Q: A binder has to pay for stripping water from a protein surface, covering greasy side chains while leaving polar groups with partners. How is that managed on the phage gp6-like head-tail connector protein?

The target sequence is MNETVFVNEYKARFRIFHSSEDEDIGKQLESGFSDIKSIIGEFNPNVYEKGKELVYERTRYLRNEALEYFYTNFQTMIMDASIDLAGDSIAD

The starting minibinder, of 94 residues, is SRADSLARAFRFVKLGIEAVVAQVDADTTDEETEKLVEAIKEAGEEDIDEHVDDEEDVKKLKAILLEMAERYLARVLEQLKKLRAKKAAREALQ

Modelled complex:
């Protein structure tokens, strides 16, 4: 998720009006994407909005030095996302 | 750190969920499903006890694990009802 589209959407959402940190934001989004996938399963961030939202919020918490609170504050969304993706795997 | 412990706990449960999904089908009873989910919860509690030193963090993590197990079980049982209904409908056509 280090593509310009995601970096720009992140910046617009959290009102970052400069480009001086774009490379760092991209790296943080890519690391957050890897972490969220390891927790909830594989997903396409262009299709599964809940997963994308988790990556953005994790990155916001990380950038505010508050990552220790992210998993507690988003536990319900994380659980719901894990179940959504696992539920799709229960075929037949 | 607490964040690391929470992330570890979520990854543990995700792997357990994937194992349950691979094992259940329309012929799996609710009791069998409950036992599989309980085993994930118990293994997660053991993992927390082994890797988390702070007693307050242990309590919080186990409470989260319990809630995850309950929500997951409810969703799997709902899906099994759908699979059983599909199987019954197919058999009625034969």
């Amino acid at each position: 998720m280090n593509e310009t589209v995601f970096v720009n959407e992140y910046k617009a959402r959290f009102r970052i009006f400069h480009s001086s940190e774009d490379e760092d934001i991209g790296k943080q989004l890519e690391s957050g994407f890897s972490d969220i996938k390891s927790i909830i399963g594989e997903f396409n961030p262009n299709v599964y909005e809940k997963g994308k939202e988790l990556v953005y919020e994790r990155t916001r918490y990380l950038r505010n030095e508050a990552l220790e609170y992210f998993y507690t504050n988003f536990q319900t969304m994380i659980m719901d996302a894990s179940i959504d993706l696992a539920g799709d795997s229960i075929a037949d | 750190s607490r964040a690391d412990s929470l992330a570890r706990a979520f990854r543990f449960v995700k792997l357990g969920i994937e194992a349950v999904v691979a094992q259940v089908d329309a012929d799996t009873t609710d009791e069998e499903t409950e036992k599989l989910v309980e085993a994930i919860k118990e293994a997660g509690e053991e993992d927390i006890d082994e890797h988390v030193d702070d007693e307050e963090d242990v309590k919080k993590l186990k409470a989260i694990l319990l809630e995850m197990a309950e929500r997951y079980l409810a969703r799997v049982l709902e899906q099994l009802k759908k699979l059983r209904a599909k199987k019954a409908a197919r058999e009625a056509l034969q």

A: Each step tests that balance by changing the binder and comparing it with the reference, the best design so far. All structures and binding outcomes here are computed predictions, not laboratory measurements.

Q: Assuming the Met68Lys variant were built, would it bind better than the start?

A: Probably not; it is predicted to fall short and is dropped. The change puts a charge in place of a hydrophobic side chain on binder helix 3, but neither design docks reliably enough to show why it loses.

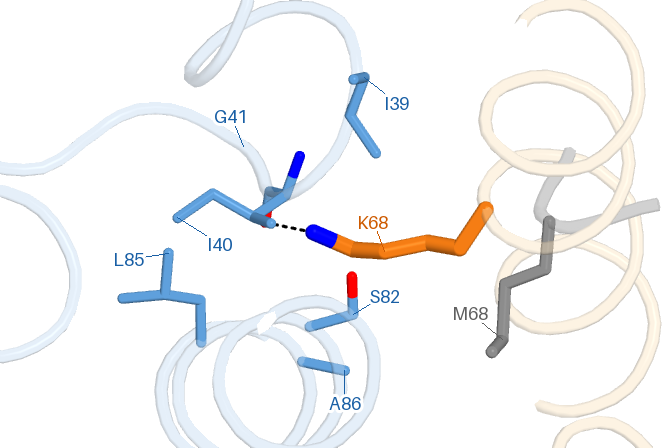
Met68Lys near target Ile39, Ser82 and Leu85, with the old binder overlaid on the new pose, the old side chain gray, the new one orange and target residues blue. Dashes in these pictures mark polar contacts in a single prediction; the text counts only contacts that most of the models share.

Q: What is the expected outcome of Lys14Pro?

A: Likely impaired, so Lys14 stays. Proline may disrupt binder helix 1, though there is no trustworthy pose to inspect.

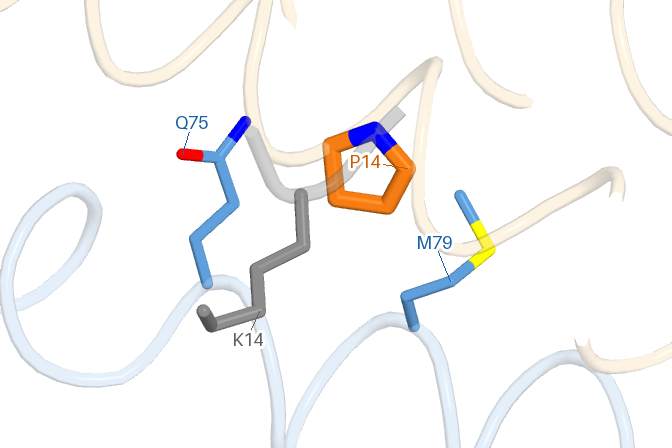
Lys14Pro near target Gln75 and Met79, with the old binder overlaid on the new pose.

Q: Does Lys14Trp with Met68Thr tend to improve or spoil binding?

A: It tends to spoil predicted binding, and the start remains the reference. Tryptophan adds bulk and threonine suits helices less well, but the placement is too uncertain to blame either.

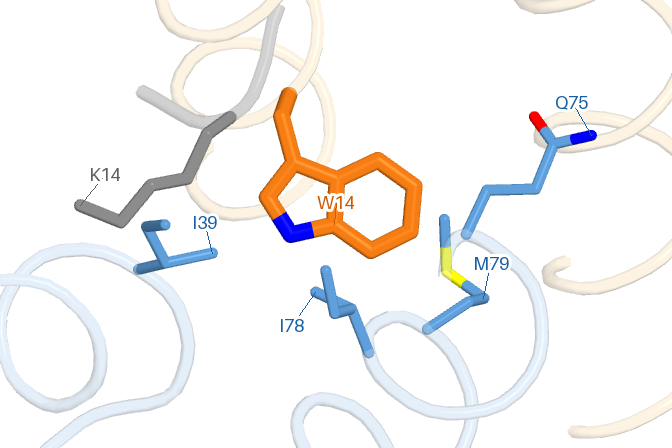
Lys14Trp near target Ile39, Ile78 and Met79, with the old binder overlaid on the new pose.

Q: Would Leu6Gln with Ile17Met beat the reference?

A: Most likely, yes, by a large predicted margin, and both are kept. The binder now takes a well-defined position, where its Gln6 lies against target Tyr71 and hydrogen-bonds to target Thr72, a bond leucine's side chain cannot make. Met17, also on helix 1, has no consistent contact, though the pairing leaves each change's share unknown.

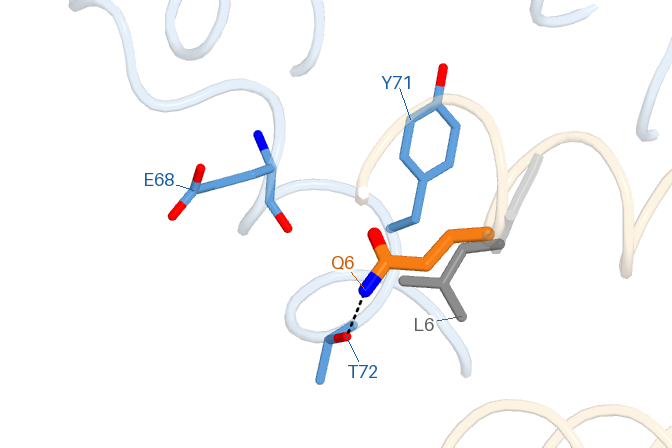
Leu6Gln beside target Glu68, Tyr71 and Thr72.

Q: What is expected of Gln6Leu with Arg75Lys?

A: Likely weaker binding, so neither is kept. Leu6 touches target Tyr71 and Thr72 without the hydrogen bond. On helix 3, Lys75 rests on target Ile83, losing arginine's bond to the target Gly87 backbone. Either loss could matter.

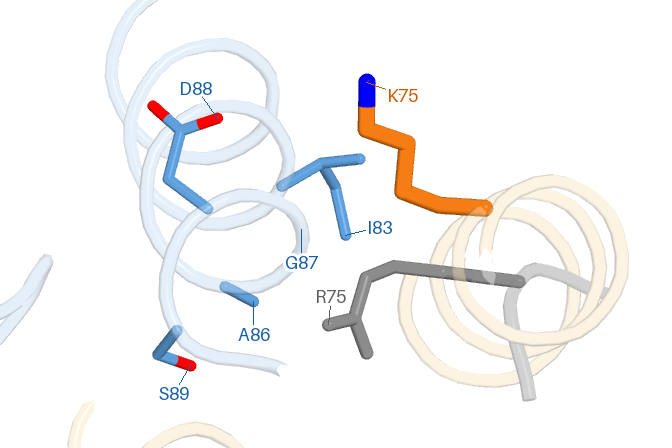
Arg75Lys beside target Ile83, Gly87 and Asp88.

Q: Does Ala7Val with Leu83Glu help or hurt?

A: It tends to hurt in the predictions and is set aside. Binder position 7 meets target Tyr71 either way. On helix 3, Leu83 lies against target Ile90 and Asp92, whereas Glu83 only grazes target Ala91. A carboxylate plausibly suits neither a greasy neighbor nor an acidic one.

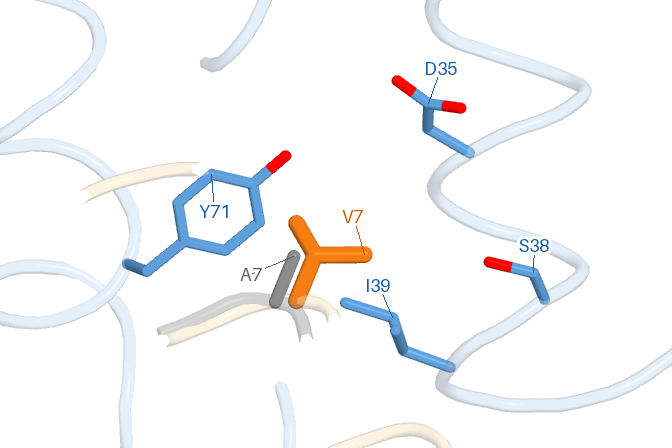
Ala7Val beside target Ser38, Ile39 and Tyr71.

Q: If built, would Phe10Asp with Arg75Leu outdo the reference?

A: Probably not; it is expected to bind less well and is discarded. Binder Phe10 nestles among target Ile39, Gln75, Ile78 and Met79. The variant docks differently, with Asp10 hydrogen-bonding to target Tyr71 and Thr72, and position 75 moving from target Gly87 to Gln75 and Thr76. The largely hydrophobic patch may reject a charge, but both changes could contribute.

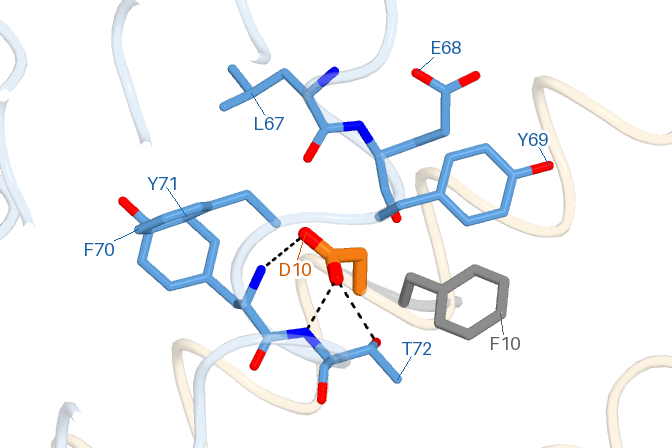
Phe10Asp near target Glu68, Tyr71 and Thr72, with the old binder overlaid on the new pose.

Q: How should Tyr72Phe compare?

A: Predicted binding is greatly improved, making this the reference. On helix 3, Tyr72 hydrogen-bonds to target Ser82 and leans on Ile83, while Phe72 only brushes target Ile83 and Ala86. However, binder Met17 now reaches target Ser82, binder Val21 meets target Ala86, and binder Lys14 bonds to the target Ser38 backbone. Removing the hydroxyl may let helix 1 settle better.

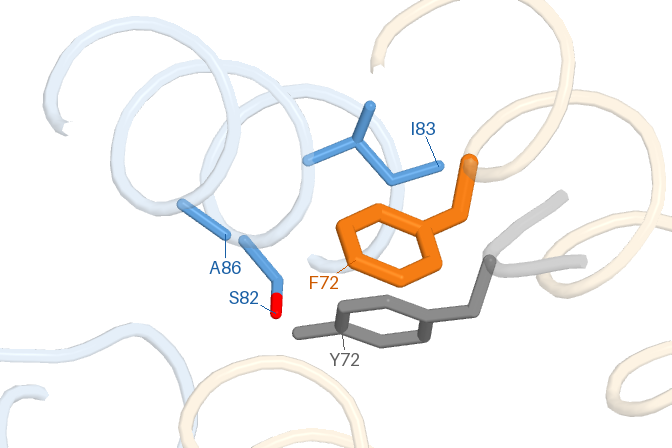
Tyr72Phe beside target Ser82, Ile83 and Ala86.

Q: Does Phe10Tyr with Met68Tyr improve or spoil things?

A: It seems to do neither in the model, so the reference stands. Tyr10 keeps target Ile39 and Ile78 and bonds to the Tyr71 backbone, while Tyr68 adds target Ile83 to the Met79 contact. Losses elsewhere, including binder Lys14's hydrogen bond, may offset these gains.

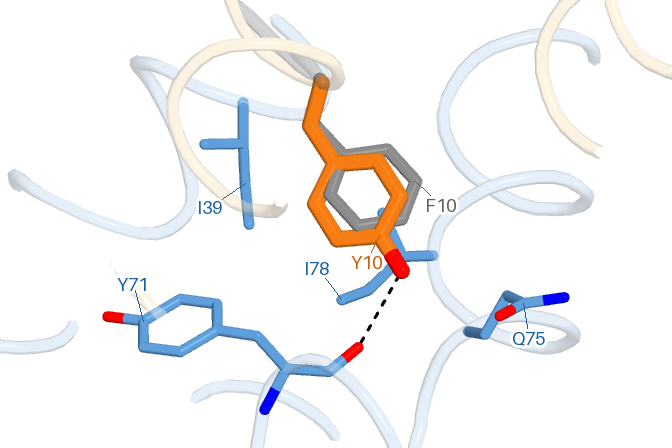
Phe10Tyr beside target Ile39, Tyr71, Gln75 and Ile78.

Q: Would Arg75Lys alone beat the reference?

A: Probably not; they are predicted to be even, and arginine stays. Arg75 forms salt bridges with target Asp88 and Asp92. Lysine keeps the Asp88 bridge and the contact with target Ile83, which apparently suffices. This hints that Gln6Leu causes the earlier pair's setback, although the background differs.

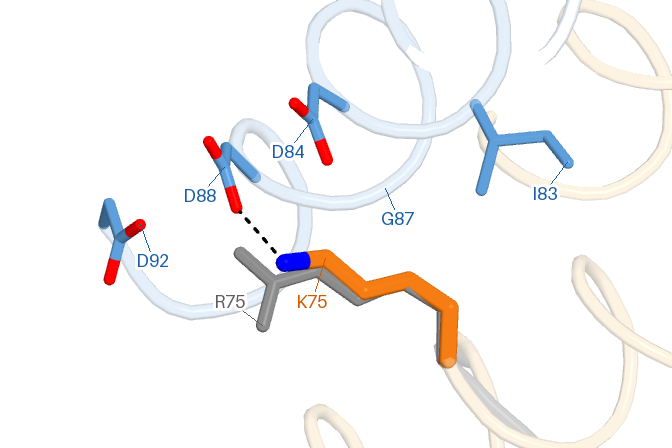
Arg75Lys beside target Ile83, Asp88 and Asp92.

Q: What is the outlook for Arg2Tyr with Lys86Arg?

A: Binding is expected to improve, and both carry forward. Near the binder's N-terminus, Tyr2 skims target Thr72, where Arg2 has no lasting contact. On helix 3, Arg86 retains lysine's bond to the target Ala91 backbone and also rests against that residue. Either end of the interface could supply the gain.

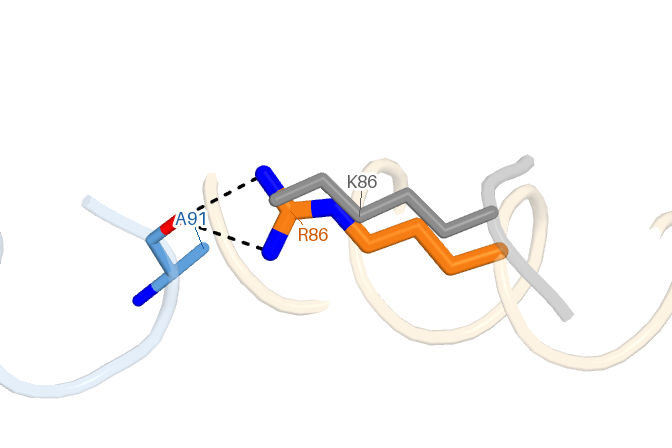
Lys86Arg beside target Ala91.

Q: Does Glu18Val with Glu67His tend to help or harm?

A: It harms predicted binding severely and is rejected. Val18 on helix 1 loses a faint contact with target Gly41, while position 67 on helix 3 still touches target Met79. Binder Phe10 also loses target Tyr71. Removing two negative charges may shift the fit, but the contacts do not explain so large a drop.

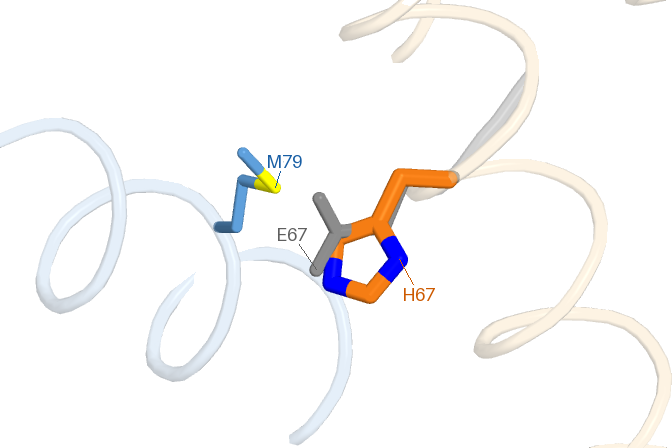
Glu67His beside target Met79.

Q: Would a variant with Glu67Val and Leu83Met come out ahead?

A: Probably not; it falls short in the predictions and is dropped. Val67 still meets target Met79, while Met83 keeps target Ile90 but loses Ala91. Binder Arg75 and Gln79 both lose their bonds to target Asp92, suggesting a looser fit at that end.

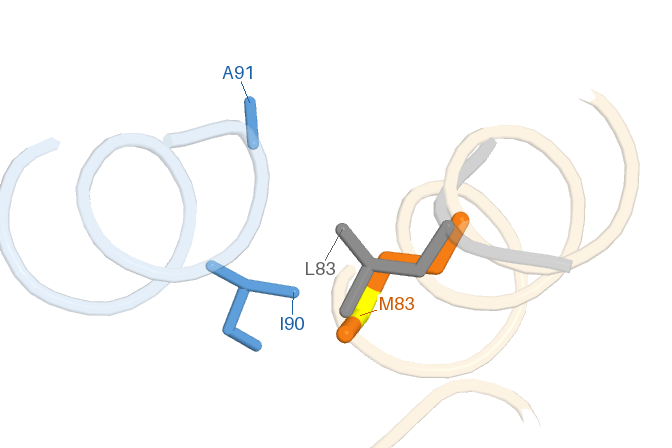
Leu83Met beside target Ile90 and Ala91.

Q: What is the expected effect of Arg75Phe?

A: Likely impaired binding, so arginine remains. The ring covers target Ile83 and Gly87 but cannot form salt bridges to Asp88 and Asp92. Since lysine alone is tolerated, positive charge appears to be what counts.

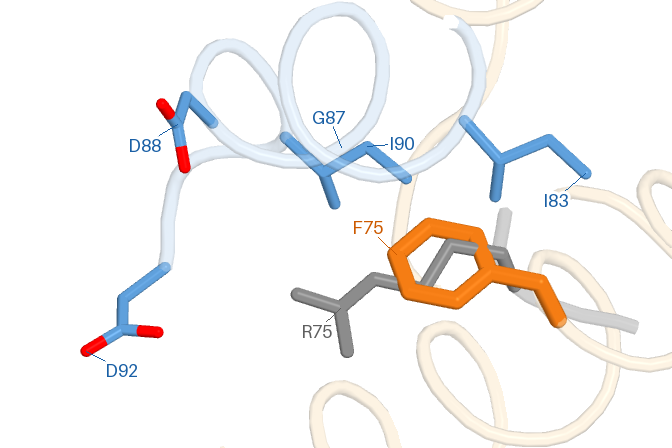
Arg75Phe beside target Ile83, Gly87, Asp88 and Asp92.

Q: Does Glu67Met with Gln79His improve or spoil binding?

A: It is predicted to spoil it badly, and neither is kept. Met67 still contacts target Met79. On helix 3, Gln79 hydrogen-bonds to target Asp92 and the Gly87 backbone, whereas His79 merely rests on target Ile90. The rigid ring may be unable to reach both partners, though losing Glu67 could also matter.

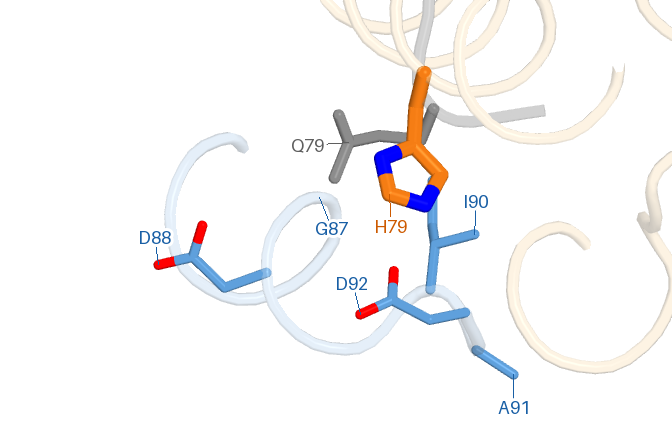
Gln79His beside target Gly87, Ile90 and Asp92.

Q: Would Asp53Glu beat the reference?

A: Probably not; they are modelled as about even, and Asp53 stays. This binder loop position keeps its charge, and neither side chain steadily touches the target.

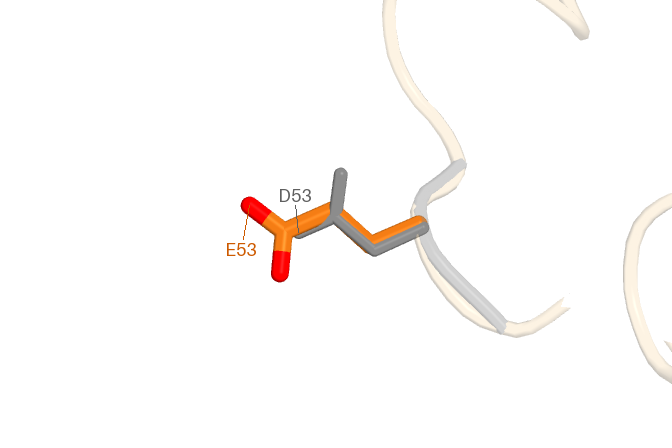
Asp53Glu, with no target residue close enough to draw.

Q: Which design ranks highest overall?

A: The one carrying Arg2Tyr, Leu6Gln, Ile17Met, Tyr72Phe and Lys86Arg, which has a confidently modelled interface and is predicted to bind far better than the start.

Its sequence is SYADSQARAFRFVKLGMEAVVAQVDADTTDEETEKLVEAIKEAGEEDIDEHVDDEEDVKKLKAILLEMAERFLARVLEQLKKLRARKAAREALQ

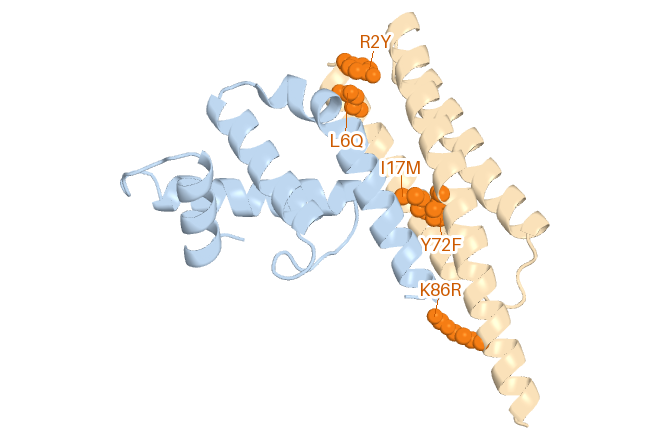
The final complex, with the target pale blue, the binder pale orange and side chains that differ from the start as orange spheres.

Q: What does this target want from a binder?

A: The predictions favor two helices with a hydrophobic center and polar anchors at either end. On helix 1, that means glutamine at 6 for target Thr72, an aromatic ring at 10 for target Ile39 and Ile78, Lys14 along target Ser38 to Gly41, and nonpolar side chains at 17 and 21 near target Ala86.

On helix 3, they favor Ile64 and Met68 over target Met79, and phenylalanine rather than tyrosine at 72. The target's acidic stretch from Gly87 to Asp92 is best served by a positive charge at binder position 75, glutamine at 79, leucine at 83 and a backbone hydrogen-bond donor such as arginine at 86.

They disfavor proline at 14, lysine at 68 and uncharged residues at 75. Acids at 10 or 83 and replacements for Glu67 also look unfavorable, though that evidence comes only from paired changes.